The target is phytanoyl-CoA dioxygenase from Bacteroidota, possibly a single domain of the protein.

Target sequence: MNTVTTALDARDTYGKAFLQLFNLWREDEYARALVFSRRLARIATELMEVEGVRLYHDQALYKEGGGGITPWHADQYYWPLQTDKTVTAWIPLQATPLEMGPLEFSAGSHRIVEGRELAIGDESEAIIQKRLRVTDFRHVVEPFDIGEVSFHSGWVFHRAGANATPHTRRVMTIIYMDRDMLLKDPENDNQVHDWNTWCPGAKVGEVINSPINPVLFEF

Starting minibinder: MRRRVRLSLSARDSTIERYVTADGRTLYVYRMIEGGRIVDVVIYDLEDGIWRVKFSDDDDEEEEE

Every structure and outcome here is a model's prediction, and none has been measured experimentally.

## Round 1

Does Y30F+E47I+E61P do anything to binding? Yes, it is predicted to weaken it. In the starting design, our first baseline, binder Tyr30 hydrogen-bonds to target Arg42, binder Glu47 forms a salt bridge with target Arg138, and binder Glu61 has no lasting contact. Phenylalanine and isoleucine cannot supply those side-chain bonds, but the variant has no reliable bound structure, and no single substitution can be blamed.

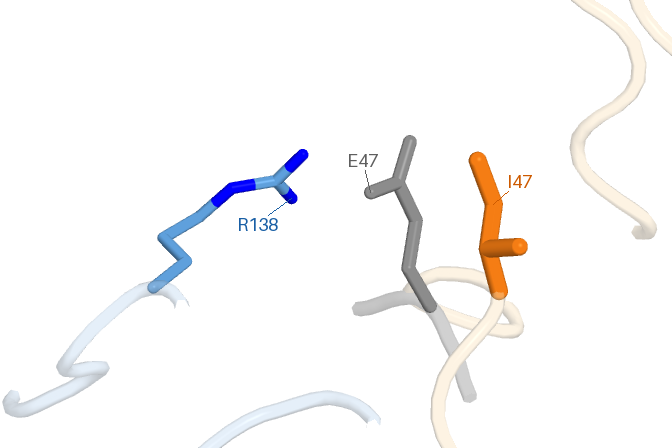
E47I beside target Arg138, with the old side chain gray, the new one orange and target residues blue. Each close-up shows one of several predicted models, with close polar atoms joined by dashes; the discussion ignores those that don't recur across predictions.

## Round 2

How would you characterise the effect of W51Y? Predicted binding is impaired. Binder Trp51, in the fourth strand, rests against target Leu47, Val87 and Phe151 and shares a backbone hydrogen bond with Phe151. With tyrosine, the binder cannot be placed confidently. A smaller ring with a polar tip probably covers this hydrophobic patch less well.

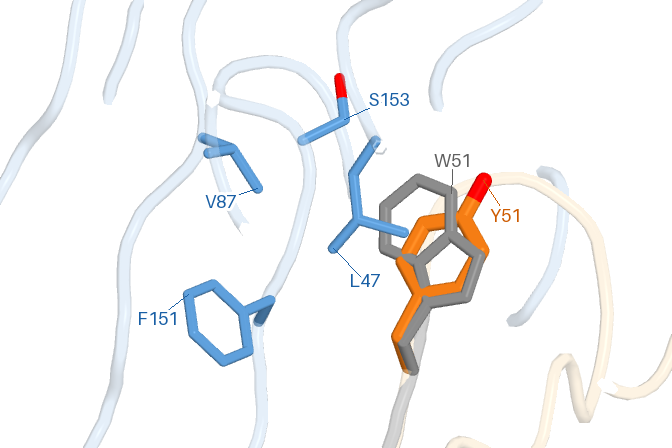
W51Y with target Leu47, Val87, Phe151 and Ser153.

## Round 3

Does V53F tend to improve or spoil binding? In the prediction, it tends to spoil it. Binder Val53 nestles against target Ile43 and Phe151 while its backbone pairs with Val149. The variant yields no trustworthy complex. Phenylalanine may be too bulky for a site that suits a compact, strand-favoring valine.

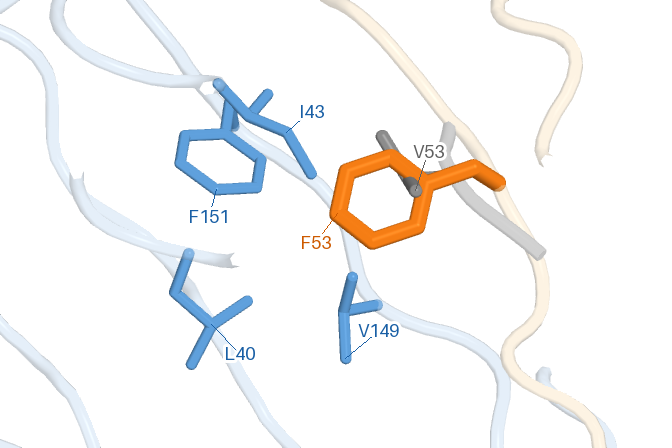
V53F with target Leu40, Ile43, Val149 and Phe151.

## Round 4

Does D48F+W51L improve the fit to the target? No, modelled binding worsens. Binder Asp48, in a loop, forms a salt bridge with target Arg111 and backbone hydrogen bonds to Gly108 and His110. Phenylalanine removes its charge, while leucine shrinks the side chain facing the target's Leu47 patch. Either could matter, and the variant's placement is too uncertain to say more.

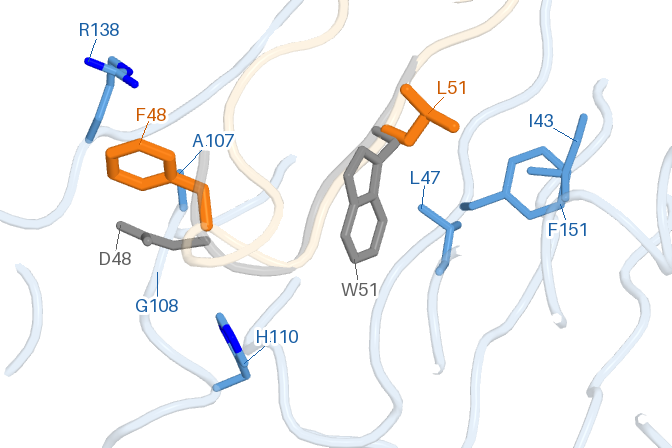
D48F+W51L with target residues including Leu47, Gly108, His110 and Phe151.

## Round 5

Should you prioritize F55E when choosing binders to make? No, expected binding falls. Binder Phe55, further along the fourth strand, lies against Arg39, Leu40 and Ile43 of a target helix. Glutamate might pair with the arginine, yet no dependable complex emerges. Putting a charge against the two hydrophobic residues is the likely cost.

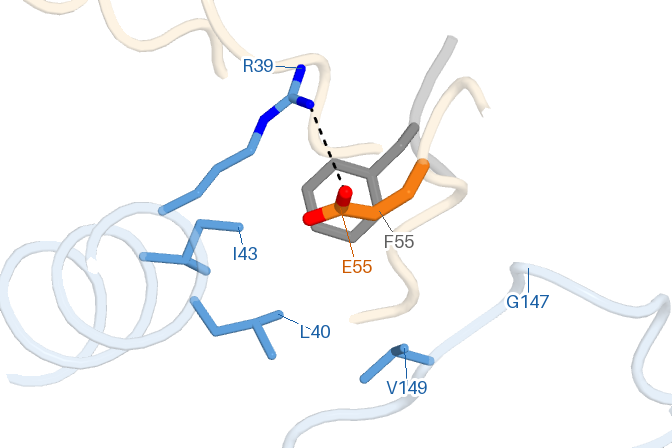
F55E with target Arg39, Leu40, Ile43, Gly147 and Val149.

## Round 6

Does R52H affect binding at all? Yes, it is predicted to strengthen it. Binder Arg52 contacts target Phe144, forms a salt bridge with Glu148 and hydrogen-bonds to the backbone of Pro143. Histidine sits against target Glu142 and Phe144 and keeps a hydrogen bond to Glu148, so a compact polar ring may fit better than a long, flexible chain.

Elsewhere, binder Arg12 reaches target Phe219 and binder Asp13 pairs with target Arg42, though binder Asp48 loses its backbone bond to target Gly108. R52H joins the baseline.

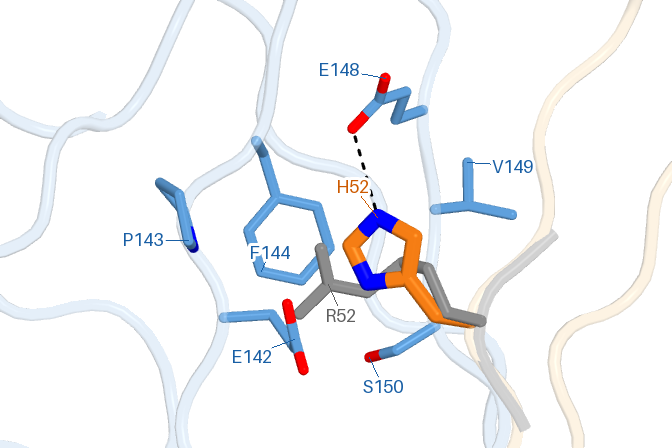
R52H with target residues including Glu142, Pro143, Phe144 and Glu148.

## Round 7

How would you describe binding after S10K+M32F+G49S? It is greatly improved in the prediction. At binder position 10, a serine that only grazes target Glu46 becomes a lysine paired with target Glu51. Binder Phe32 keeps methionine's contact with target Arg39 and adds Arg42, plausibly because a flat ring lies well against arginine. Binder Ser49 retains glycine's backbone bond to target Ser153 and gains contacts with His110 and Val156.

The neighboring binder residues also shift: Leu46 and Glu47 meet target Ala107, while Asp48 loses contacts with target Gly108 and His110. The three substitutions share the credit, and all enter the baseline.

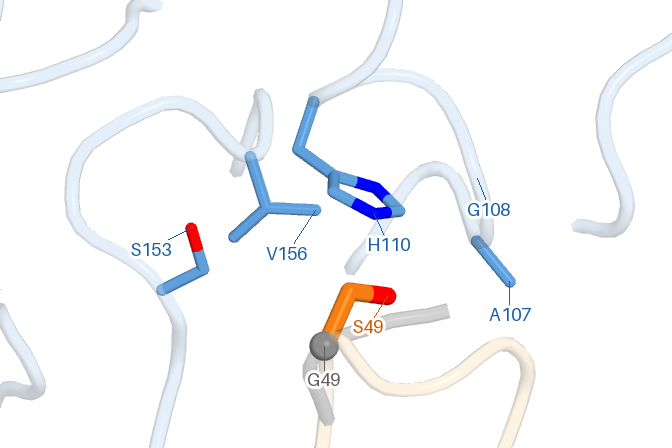
G49S with target Ala107, Gly108, His110, Ser153 and Val156.

## Round 8

Is L46I+F55M likely to help or harm binding? The model suggests it helps. Binder Leu46, in the third strand, touches target Ala107, Arg138 and Val140, whereas isoleucine keeps only Val140. Binder Met55 retains phenylalanine's contacts with target Arg39 and Ile43 but gives up Leu40.

These reduced contacts do not explain the gain. Isoleucine's preference for strands or methionine's flexibility might contribute. Both substitutions are carried into the baseline.

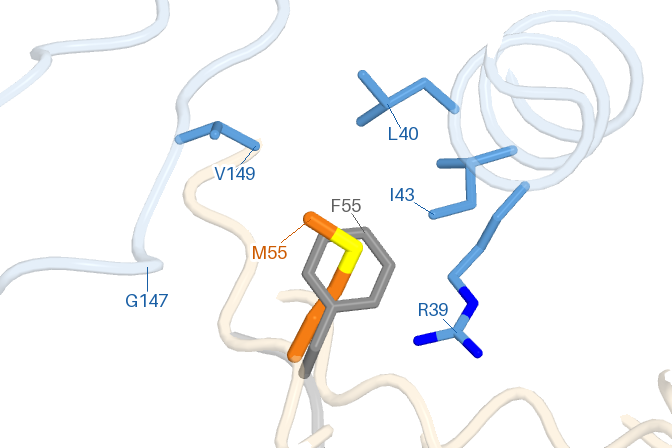
F55M with target Arg39, Leu40, Ile43, Gly147 and Val149.

## Round 9

Does F32K+W51F make the interface more complementary? No, predicted binding worsens sharply. In the baseline, binder Phe32 leans on target Arg42, and binder Trp51 touches target His152 as well as Leu47, Val87 and Phe151. Lysine would bring a positive charge near the arginine, and phenylalanine offers less surface than tryptophan. Both explanations are tentative, since the variant finds no convincing position on the target.

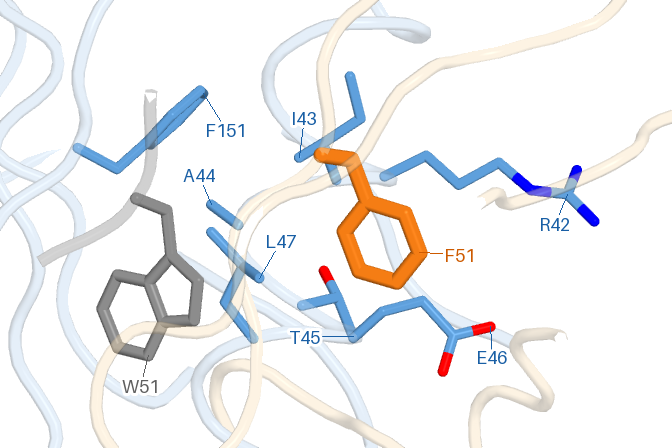
W51F, with the variant laid onto the earlier design's pose, near target residues including Ile43, Leu47 and Phe151.

## Round 10

Should Y30W+E47G move up your list of candidates? No, expected binding falls steeply. Binder Tyr30, in the second strand, now contacts and hydrogen-bonds to both target Arg42 and Glu46. Tryptophan touches both and adds target Ile43, but makes neither hydrogen bond.

Binder Glu47 rests on target Ala107 and Gly108 and pairs with Arg111, whereas glycine merely brushes Ala107 and Arg138. Binder Asp48 takes over the Arg111 salt bridge, evidently without making up for the losses. This round cannot separate the two substitutions.

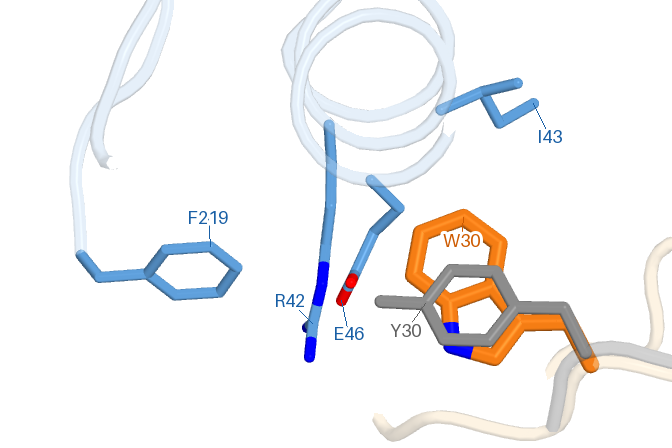
Y30W with target Arg42, Ile43, Glu46 and Phe219.

## Round 11

Does A11S+W51F make any difference to binding? Yes, it weakens it in the model. Binder Ala11 touches target Phe219, and the more polar serine holds no stable contact. Binder Phe51 keeps target Leu47 and Phe151, including the backbone bond, but no longer reaches Val87 or His152.

Both substitutions give up contact. The drop is smaller than in round 9, which also includes W51F, hinting that F32K adds harm there.

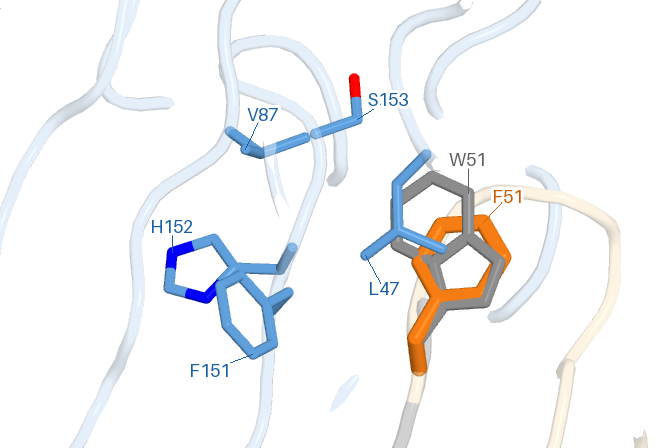
W51F with target Leu47, Val87, Phe151, His152 and Ser153.

## Round 12

What is the outcome of Y30W alone? Predicted binding is severely impaired. Binder Trp30 sits against target Ile43 and Glu46, but tyrosine's hydrogen bonds to Arg42 and Glu46 are gone. The binder's own Ile43 also loses touch with target Leu47.

This substitution therefore suffices for a large drop, without E47G. The tyrosine hydroxyl, which can both donate and accept hydrogen bonds, seems well matched to the target's oppositely charged pair.

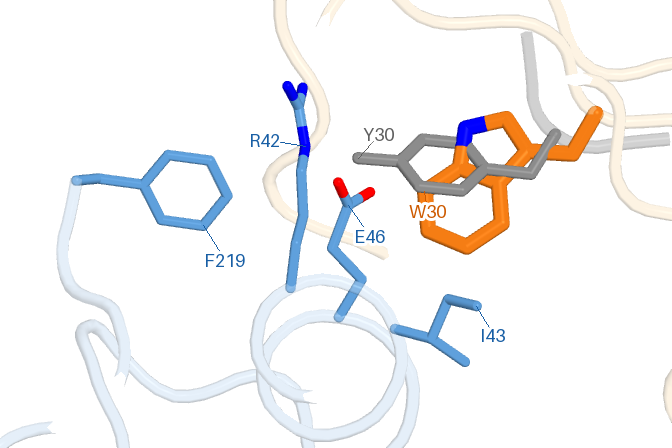
Y30W alone with target Arg42, Ile43, Glu46 and Phe219.

## Round 13

Would I50V+M55L tend to improve binding or spoil it? It is expected to spoil it. Binder Ile50, in the fourth strand, spans target Phe105, Ala107 and Val156, while the shorter valine reaches only Phe105. Binder Leu55 trades methionine's contacts with target Arg39 and Ile43 for contact with Val149 and a backbone bond to Gly147.

Binder Glu34 also loses its salt bridge to target Arg39. A looser hold on that helix and thinner packing at position 50 could both contribute.

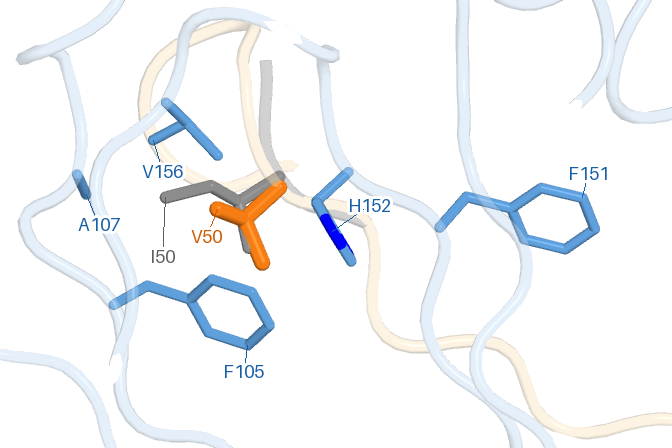
I50V with target Phe105, Ala107, Phe151, His152 and Val156.

## Round 14

Does I50V+W51F improve complementarity with the target? No, computed binding worsens. Binder Val50 again loses target Ala107 and Val156, and binder Phe51 again loses target Val87 and His152. The binder's 47–49 stretch gains backbone-mediated hydrogen bonds, but its Asp13 and Ser49 lose their bonds to target Arg42 and His110, respectively. Shrinking two neighboring hydrophobic side chains probably leaves the interface underfilled.

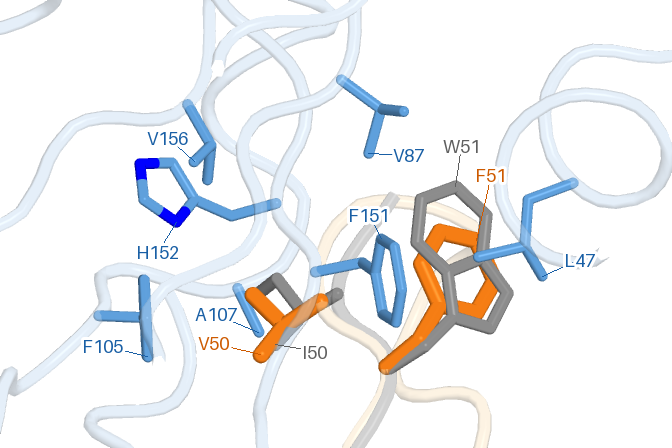
I50V+W51F with target residues including Leu47, Val87, Phe105, Ala107 and Val156.

## Round 15

Should you give E47G+I50V priority? No, predicted binding falls a long way. Binder Gly47 only skims target Ala107, giving up glutamate's contact with Gly108 and salt bridge to Arg111. Binder Val50 keeps target Phe105 and Val156 but loses Ala107. Binder Trp51 and His52 also lose packing against target His152 and Glu148, respectively.

The drop exceeds those of the other I50V variants, which points toward E47G, although it is never tested alone.

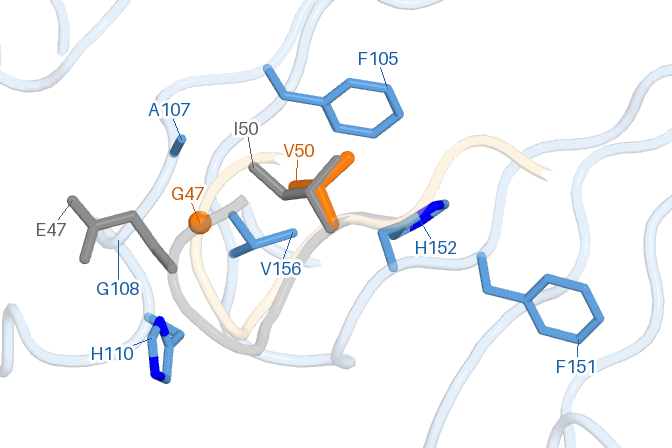
E47G+I50V with target residues including Phe105, Ala107, Gly108 and Val156.

## What the target wants

The best design is the baseline from round 8, carrying S10K+M32F+L46I+G49S+R52H+F55M. It has a confidently modelled interface and is predicted to bind far better than the starting design.

Final sequence: MRRRVRLSLKARDSTIERYVTADGRTLYVYRFIEGGRIVDVVIYDIEDSIWHVKMSDDDDEEEEE

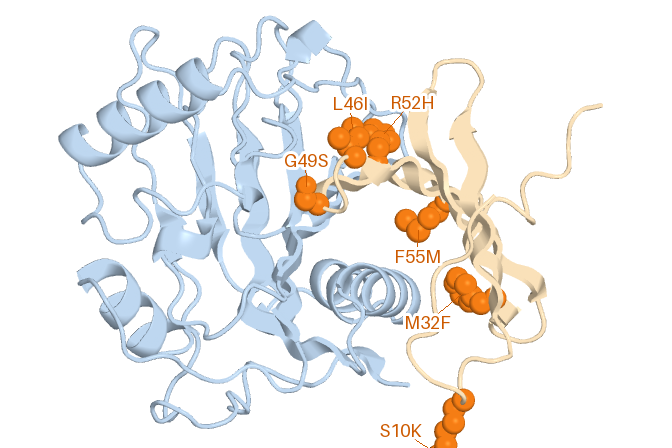
The whole final complex, with the target pale blue, the binder pale orange and side chains that differ from the start as orange spheres.

The predictions favor a binder strand that pairs with the target's backbone, through binder positions 49, 51 and 53 to target Ser153, Phe151 and Val149. Its side chains should be closely sized: isoleucine at 50 for target Phe105, Ala107 and Val156, tryptophan at 51 for the patch around target Leu47, and compact valine at 53. Histidine is preferred to arginine at 52, beside target Phe144 and Glu148.

Against the target helix, they favor the binder's Tyr30 for hydrogen bonds to Arg42 and Glu46, its Phe32 against Arg42, and a hydrophobic residue such as methionine at 55 against Arg39 and Ile43. Acidic binder residues complement the target's arginines: Asp13 meets Arg42, Glu34 and Asp57 meet Arg39, and Glu47 meets Arg111. The binder's Lys10, Phe32, Ile46, Ser49 and Met55 are supported only as parts of combinations, and Lys10's salt bridge does not persist in the final model.

On these predictions, avoid tryptophan at 30, tyrosine at 51, phenylalanine at 53 and glutamate at 55, each unfavorable on its own. Combined substitutions also argue, less directly, against removing the charge at 47, putting lysine at 32 or shrinking the side chains at 50 and 51.